# Redesigning a nanobody against a plant U-box domain

The starting design was a 125-residue nanobody modelled against the U-box domain of putative U-box domain-containing protein 58 from Arabidopsis thaliana.

Target: QPPSSFFCPITQEVMKDPHFAADGFTYEAESIRKWLSTGHQTSPMTNLRLSHLTLVPNRALRSAIEELV

Starting binder: DVQLVESGGGLVQAGGSLRLSCAASGFTEGTSLDYWGRQAPGKGREWVSGINNRGGTTAYASSVKGRFTISRDNAKNTLYLQMNNLKPEDTALYYCAKNDFEFSGGDFEGASEYWGQGTQVTVSS

Here is the predicted structure of the unmutated complex.
């Protein structure tokens, strides 16, 4: 069974392209981009305002997920 | 027709425990993220803990980790927060919330946000 950290908080499925947001959580890139593009400037996890909207690839997590296959 | 109702707050001495409940009604099946937040007098809102509705994955703010436990009873559609070793700084209005995520054809389309009115927790020394 995959570790719980491999699952996107939005989709609740194993991520393909994990990205860090400013809230310190990792999301599927397409999903967090869509959340932000619909006008949200808040964390999907906490509903608190994000300090910035920059998303950063989580390369270590991506590598861990890819080794599960 | 969607409603979240918190209960279980009250006055407790430092070191004590409380269990909060959040009864949800009017929701249909779907993907959501449930969480507890709190707001102390004169302060901004603070996220406390969250749980997804399918995987049981939990997360905690560092200020409560090891003392608070979030859980969910899917049959009763109820979210819980067990609070142990309470401190005066935990005094706040505690509210539950739900981000109800919407998908179409497998694609994430957006979310609806729902909030309860809150239940007061007061921790005295």
């Amino acid at each position: 069974q995959p570790p719980s950290s491999f699952f996107c908080p939005i989709t609740q499925e194993v991520m393909k392209d994990p990205h860090f947001a400013a809230d310190g959580f990792t999301y599927e890139a397409e999903s967090i981009r869509k959340w932000l593009s619909t006008g949200h400037q808040t964390s999907p996890m906490t509903n608190l305002r994000l300090s910035h909207l920059t998303l950063v690839p989580n390369r270590a997590l991506r590598s861990a997920i890819e080794e599960l296959v | 027709d969607v409603q979240l109702v918190e209960s279980g707050g009250g006055l407790v001495q430092a070191g004590g425990s409380l269990r909060l409940s959040c009864a949800a009604s009017g929701f249909t099946e779907g993907t959501s993220l449930d969480y507890w937040g709190r707001q102390a007098p004169g302060k901004g809102r603070e996220w406390v803990s969250g749980i997804n509705n399918r995987g049981g994955t939990t997360a905690y703010a560092s200020s409560v980790k090891g003392r608070f436990t979030i859980s969910r009873d899917n049959a009763k559609n109820t979210l819980y927060l067990q609070m142990n070793n309470l401190k005066p700084e935990d005094t706040a209005l505690y509210y539950c919330a739900k981000n109800d995520f919407e998908f179409s054809g497998g694609d994430f389309e957006g979310a609806s946000e729902y909030w309860g009115q809150g239940t007061q927790v007061t921790v005295s020394s």

Numbering is sequential along each chain, with no antibody scheme applied. The binder's CDR1 and CDR2 gathered around the target loop bearing P9 and Q12, CDR3 covered target I10 and the helical residues K34 and W35, and the framework met the target loop from M45 to L48. These structures and all binding outcomes, however plausible, were computed rather than measured.

## G55I and F108D

Binder G55 had no steady partner, while F108 lay against target I10, S31, K34 and W35. Our calculations indicated that these swaps were roughly neutral toward complex formation, so the starting design remained the incumbent, the best so far. I55 reached target F7 and Q12, but D108 held no contact. Gain and loss may have cancelled.

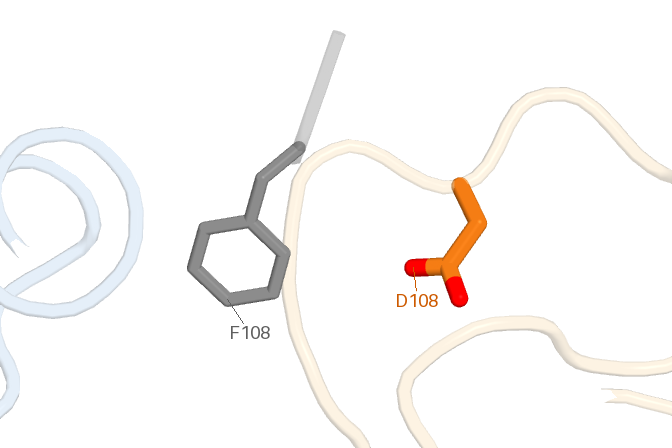
F108D, with the old binder overlaid on the new pose, the old side chain gray, the new orange, and no target residue (blue in close-ups) near enough to draw. Only one of the repeated predictions is pictured each time, with dashes for its possible hydrogen bonds; some don't hold up in repeat predictions, and the text doesn't count them.

## T31Q and T57S

Binder T31 rested on target Q12, and T57 grazed target S4. This variant was predicted to bind much like the incumbent. Q31 added target T11, while S57 held no contact and binder L33 left target P9, apparently an even trade.

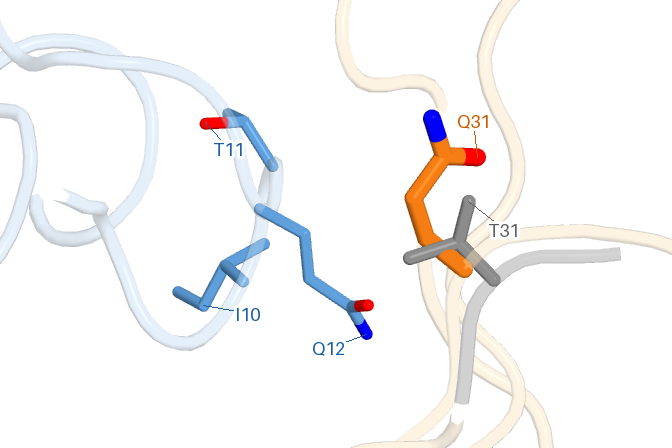
T31Q beside target I10, T11 and Q12.

## L33I and F108H

Binder L33 touched target P9 and M45, and F108 covered the target's I10/W35 patch. In silico, the swaps left affinity about unchanged. The pose shifted, I33 added target I10, and H108 moved to target T38. New hydrogen bonds from binder N52 and T57 may have offset lost ones.

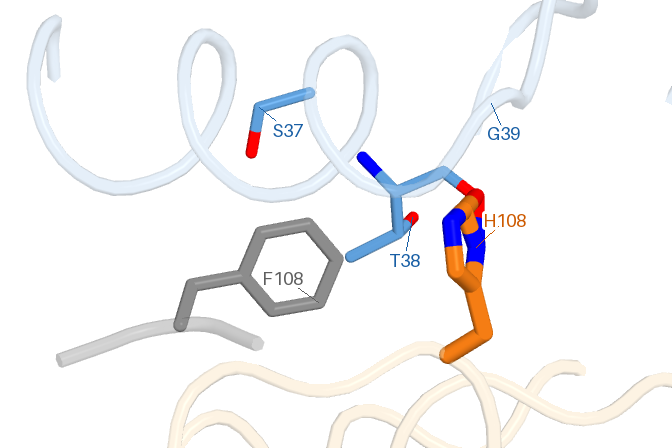
F108H near target S37, T38 and G39, with the old binder overlaid on the new pose.

## F108D and E109S

Binder F108 occupied that same patch, while E109 brushed target K34 and T38. Predicted binding with these swaps worsened. No reliable pose emerged to explain why, although aspartate is generally a poor partner for nonpolar surfaces.

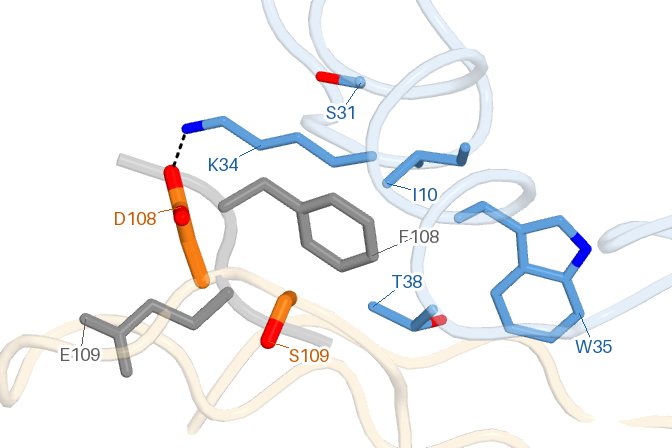
F108D and E109S with target I10, S31, K34, W35 and T38.

## G55I and E113I

Binder G55 lacked a steady contact, and E113 hydrogen-bonded to target H40. With both changed to isoleucine, modelled affinity rose sharply, and this variant became the incumbent. I55 settled on target F7, and I113 on target W35 and N47. Covering aromatic surfaces with nonpolar side chains probably helped, though neither swap was tested alone.

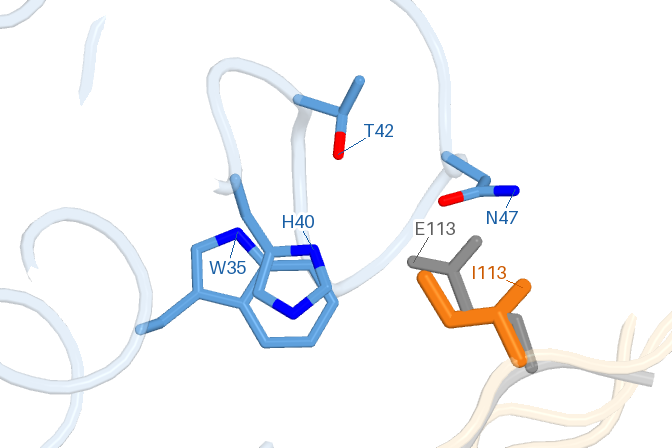
E113I among target W35, H40, T42 and N47.

## Y35T, T57Y and F108V

Binder Y35 touched target T46 and hydrogen-bonded to N47, T57 met target S4, and F108 covered the target's I10/W35 patch. Taken together, the swaps appeared to disfavor computed binding. Y57 added target P9 and M45, but T35 only skimmed the surface and V108 missed target W35. Lost packing and hydrogen bonds may have outweighed the gains.

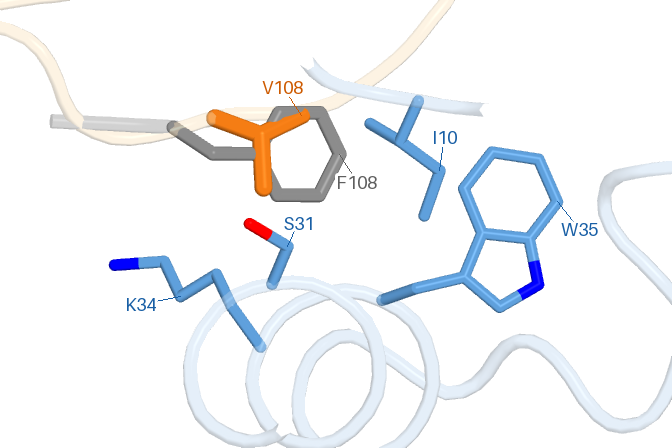
F108V with target I10, S31, K34 and W35.

## A111G and I113G

Binder A111 and I113 both leaned on target W35, and I113 also met target N47. Our calculations indicated that the glycines strongly disfavored complex formation. G111 made a backbone hydrogen bond to target H40, but neither glycine covered the tryptophan. That loss, perhaps with greater loop flexibility, was the likely cost.

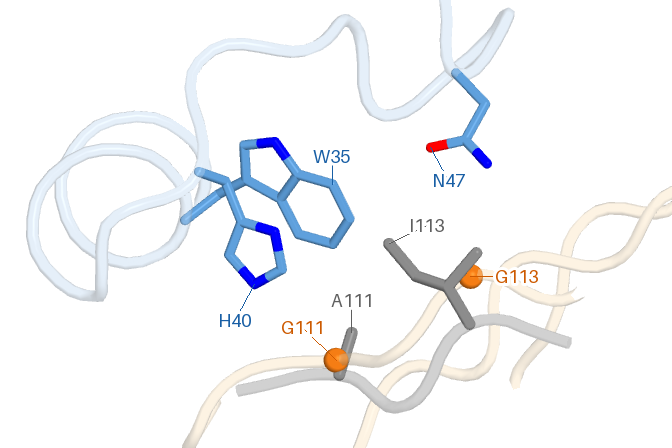
A111G and I113G with target W35, H40 and N47.

## Y35I, N53H and N99W

Binder Y35, N53 and N99 hydrogen-bonded to target N47, Q12 and the P44 backbone, respectively. This variant was predicted to be a far weaker binder than the incumbent. It could not be placed confidently, so crowding by tryptophan and lost hydrogen bonds were only possible causes.

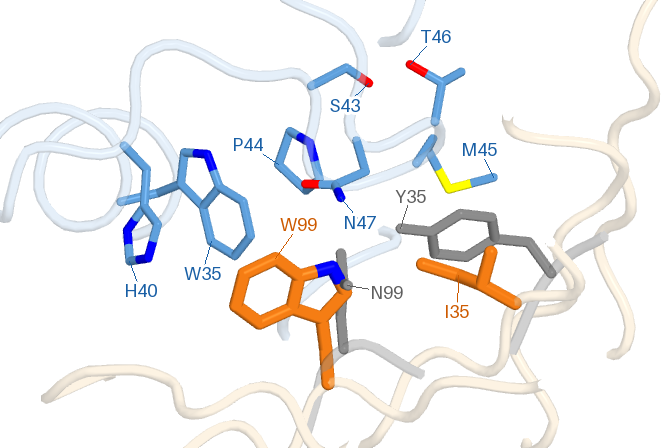
N99W and Y35I with target W35, H40 and S43 through N47.

## T31S, L33I and N52I

Binder T31 and N52 lay against target Q12, and L33 against target M45. In silico, the swaps raised affinity slightly, and all were carried forward. Binder S31 kept its partner, I33 added target P9, and I52 spanned target P9, Q12 and M45. Fuller nonpolar coverage of the proline and methionine plausibly helped.

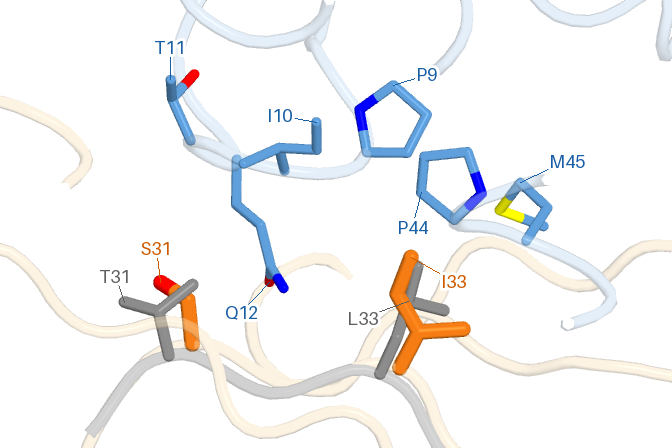
L33I and T31S with target P9 through Q12, P44 and M45.

## A59V, N99M and F108E

Binder A59 touched target F25, N99 hydrogen-bonded to target P44 and N47, and F108 filled the target's I10/W35 patch. Predicted binding with these swaps worsened greatly. No trustworthy pose was available to show why, but methionine could not have replicated the amide's hydrogen bonds, and glutamate may have suited the patch poorly.

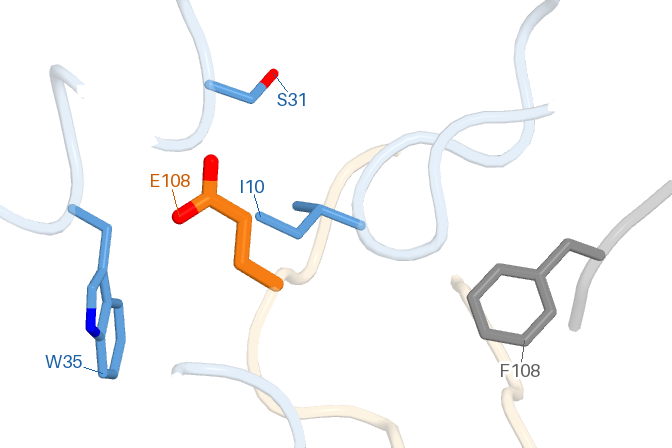
F108E near target I10, S31 and W35, with the old binder overlaid on the new pose.

## S31N and I55Q

Binder S31 contacted target Q12, and I55 target F7. With both changed to amides, modelled affinity held about steady, and the incumbent stayed. N31 hydrogen-bonded to the target backbone at I10 and T11, and Q55 at Q12. Binder Y35, however, lost contacts with target T46 and N47, perhaps cancelling any benefit.

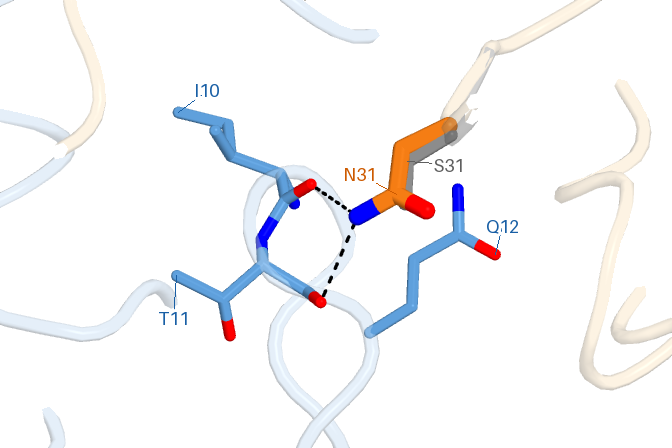
Binder S31N beside target I10, T11 and Q12.

## N53G, E109H and I113L

Binder N53 hydrogen-bonded to target Q12, E109 brushed target K34 and T38, and I113 now only grazed target W35, H40 and N47. Taken together, the swaps appeared to disfavor computed binding. L113 rested on target N47, G53 lost the hydrogen bond, and H109 had no steady partner. Binder S32 and I33 also lost contacts, suggesting a looser grip on the target's P9 to Q12 loop.

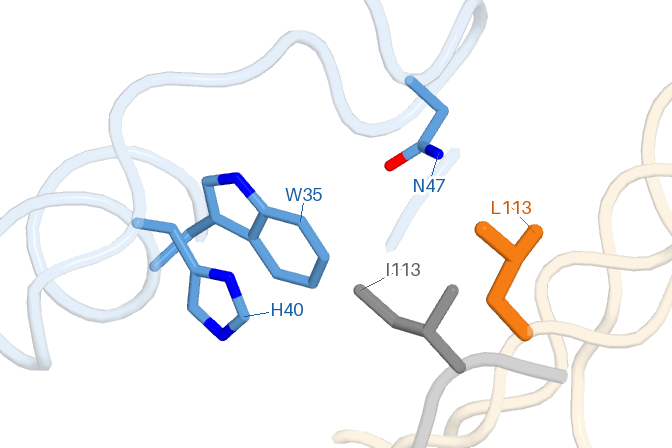
I113L with target W35, H40 and N47.

## T57H and F108E

Binder T57 met target S4, and F108 bridged target I10 and the helix bearing W35. Our calculations indicated that the swaps disfavored complex formation. H57 hydrogen-bonded to target S4, but E108 scarcely reached target K34, and binder F103 and A111 lost their packing. A less well seated CDR3 was the probable cause.

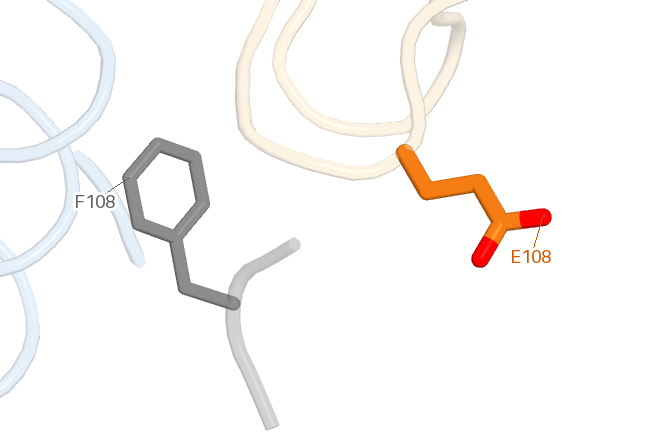
F108E, with the old binder overlaid on the new pose and no target residue near enough to draw.

## Y35T and F103V

Binder Y35 engaged target T46 and N47, while F103 covered target I10 and T11. This variant was predicted to be a far stronger binder and became the incumbent. T35 only skimmed target M45 and N47, and V103 kept just target T11. Elsewhere, binder W47 gained target F25, I113 regained target W35, and the F108 backbone hydrogen-bonded to target K34. Smaller side chains may have let their neighbors settle, although Y35T had also appeared in a weaker variant and could not be credited alone.

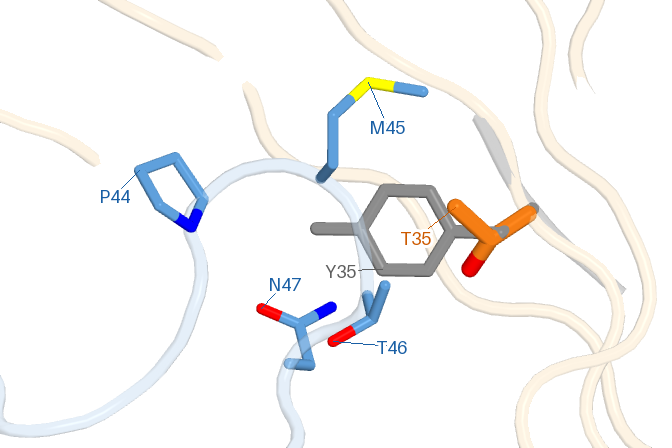
Y35T beside target P44, M45, T46 and N47.

## S31Q and F108W

Binder S31 touched target Q12 and hydrogen-bonded to the T11 backbone, while F108 held target I10, S31, K34 and W35. In silico, the swaps lowered affinity greatly. Excess bulk was a possible cause, but no dependable pose emerged to confirm it.

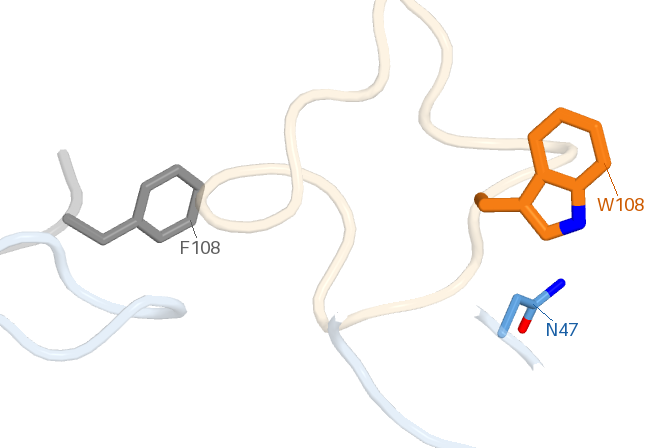
F108W near target N47, with the old binder overlaid on the new pose.

## What the predictions favored

The best design carried T31S, L33I, Y35T, N52I, G55I, F103V and E113I. Its interface was modelled confidently, and its predicted binding far surpassed the starting design's.

Final binder: DVQLVESGGGLVQAGGSLRLSCAASGFTEGSSIDTWGRQAPGKGREWVSGIINRIGTTAYASSVKGRFTISRDNAKNTLYLQMNNLKPEDTALYYCAKNDFEVSGGDFEGASIYWGQGTQVTVSS

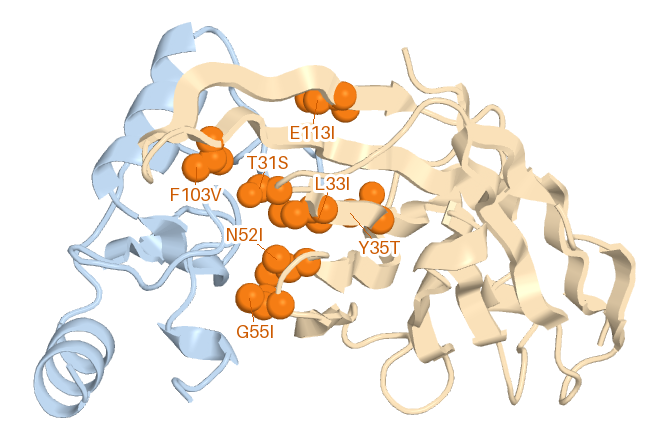
The final complex, with the target pale blue, the binder pale orange and the changed side chains as orange spheres.

The predictions favored nonpolar cover for target I10 and W35, supplied by binder F101, F108, A111 and I113. They also favored branched aliphatic side chains at binder 33, 52 and 55, over target P9, M45 and F7, while binder W47 and A59 covered target F25. Small polar residues completed the fit: binder S31 and S32 hydrogen-bonded to target T11 and Q12, and binder N99 to target P44 and N47. Binder E109 formed a salt bridge with target K34, and compact residues at binder 35 and 103 were favored as a pair.

The changes to avoid were paired glycines at binder 111 and 113, larger nonpolar residues at 99, and replacement of F108, which never accompanied a predicted gain. Because swaps always came in groups, these preferences were firmer for the combinations than for any single position.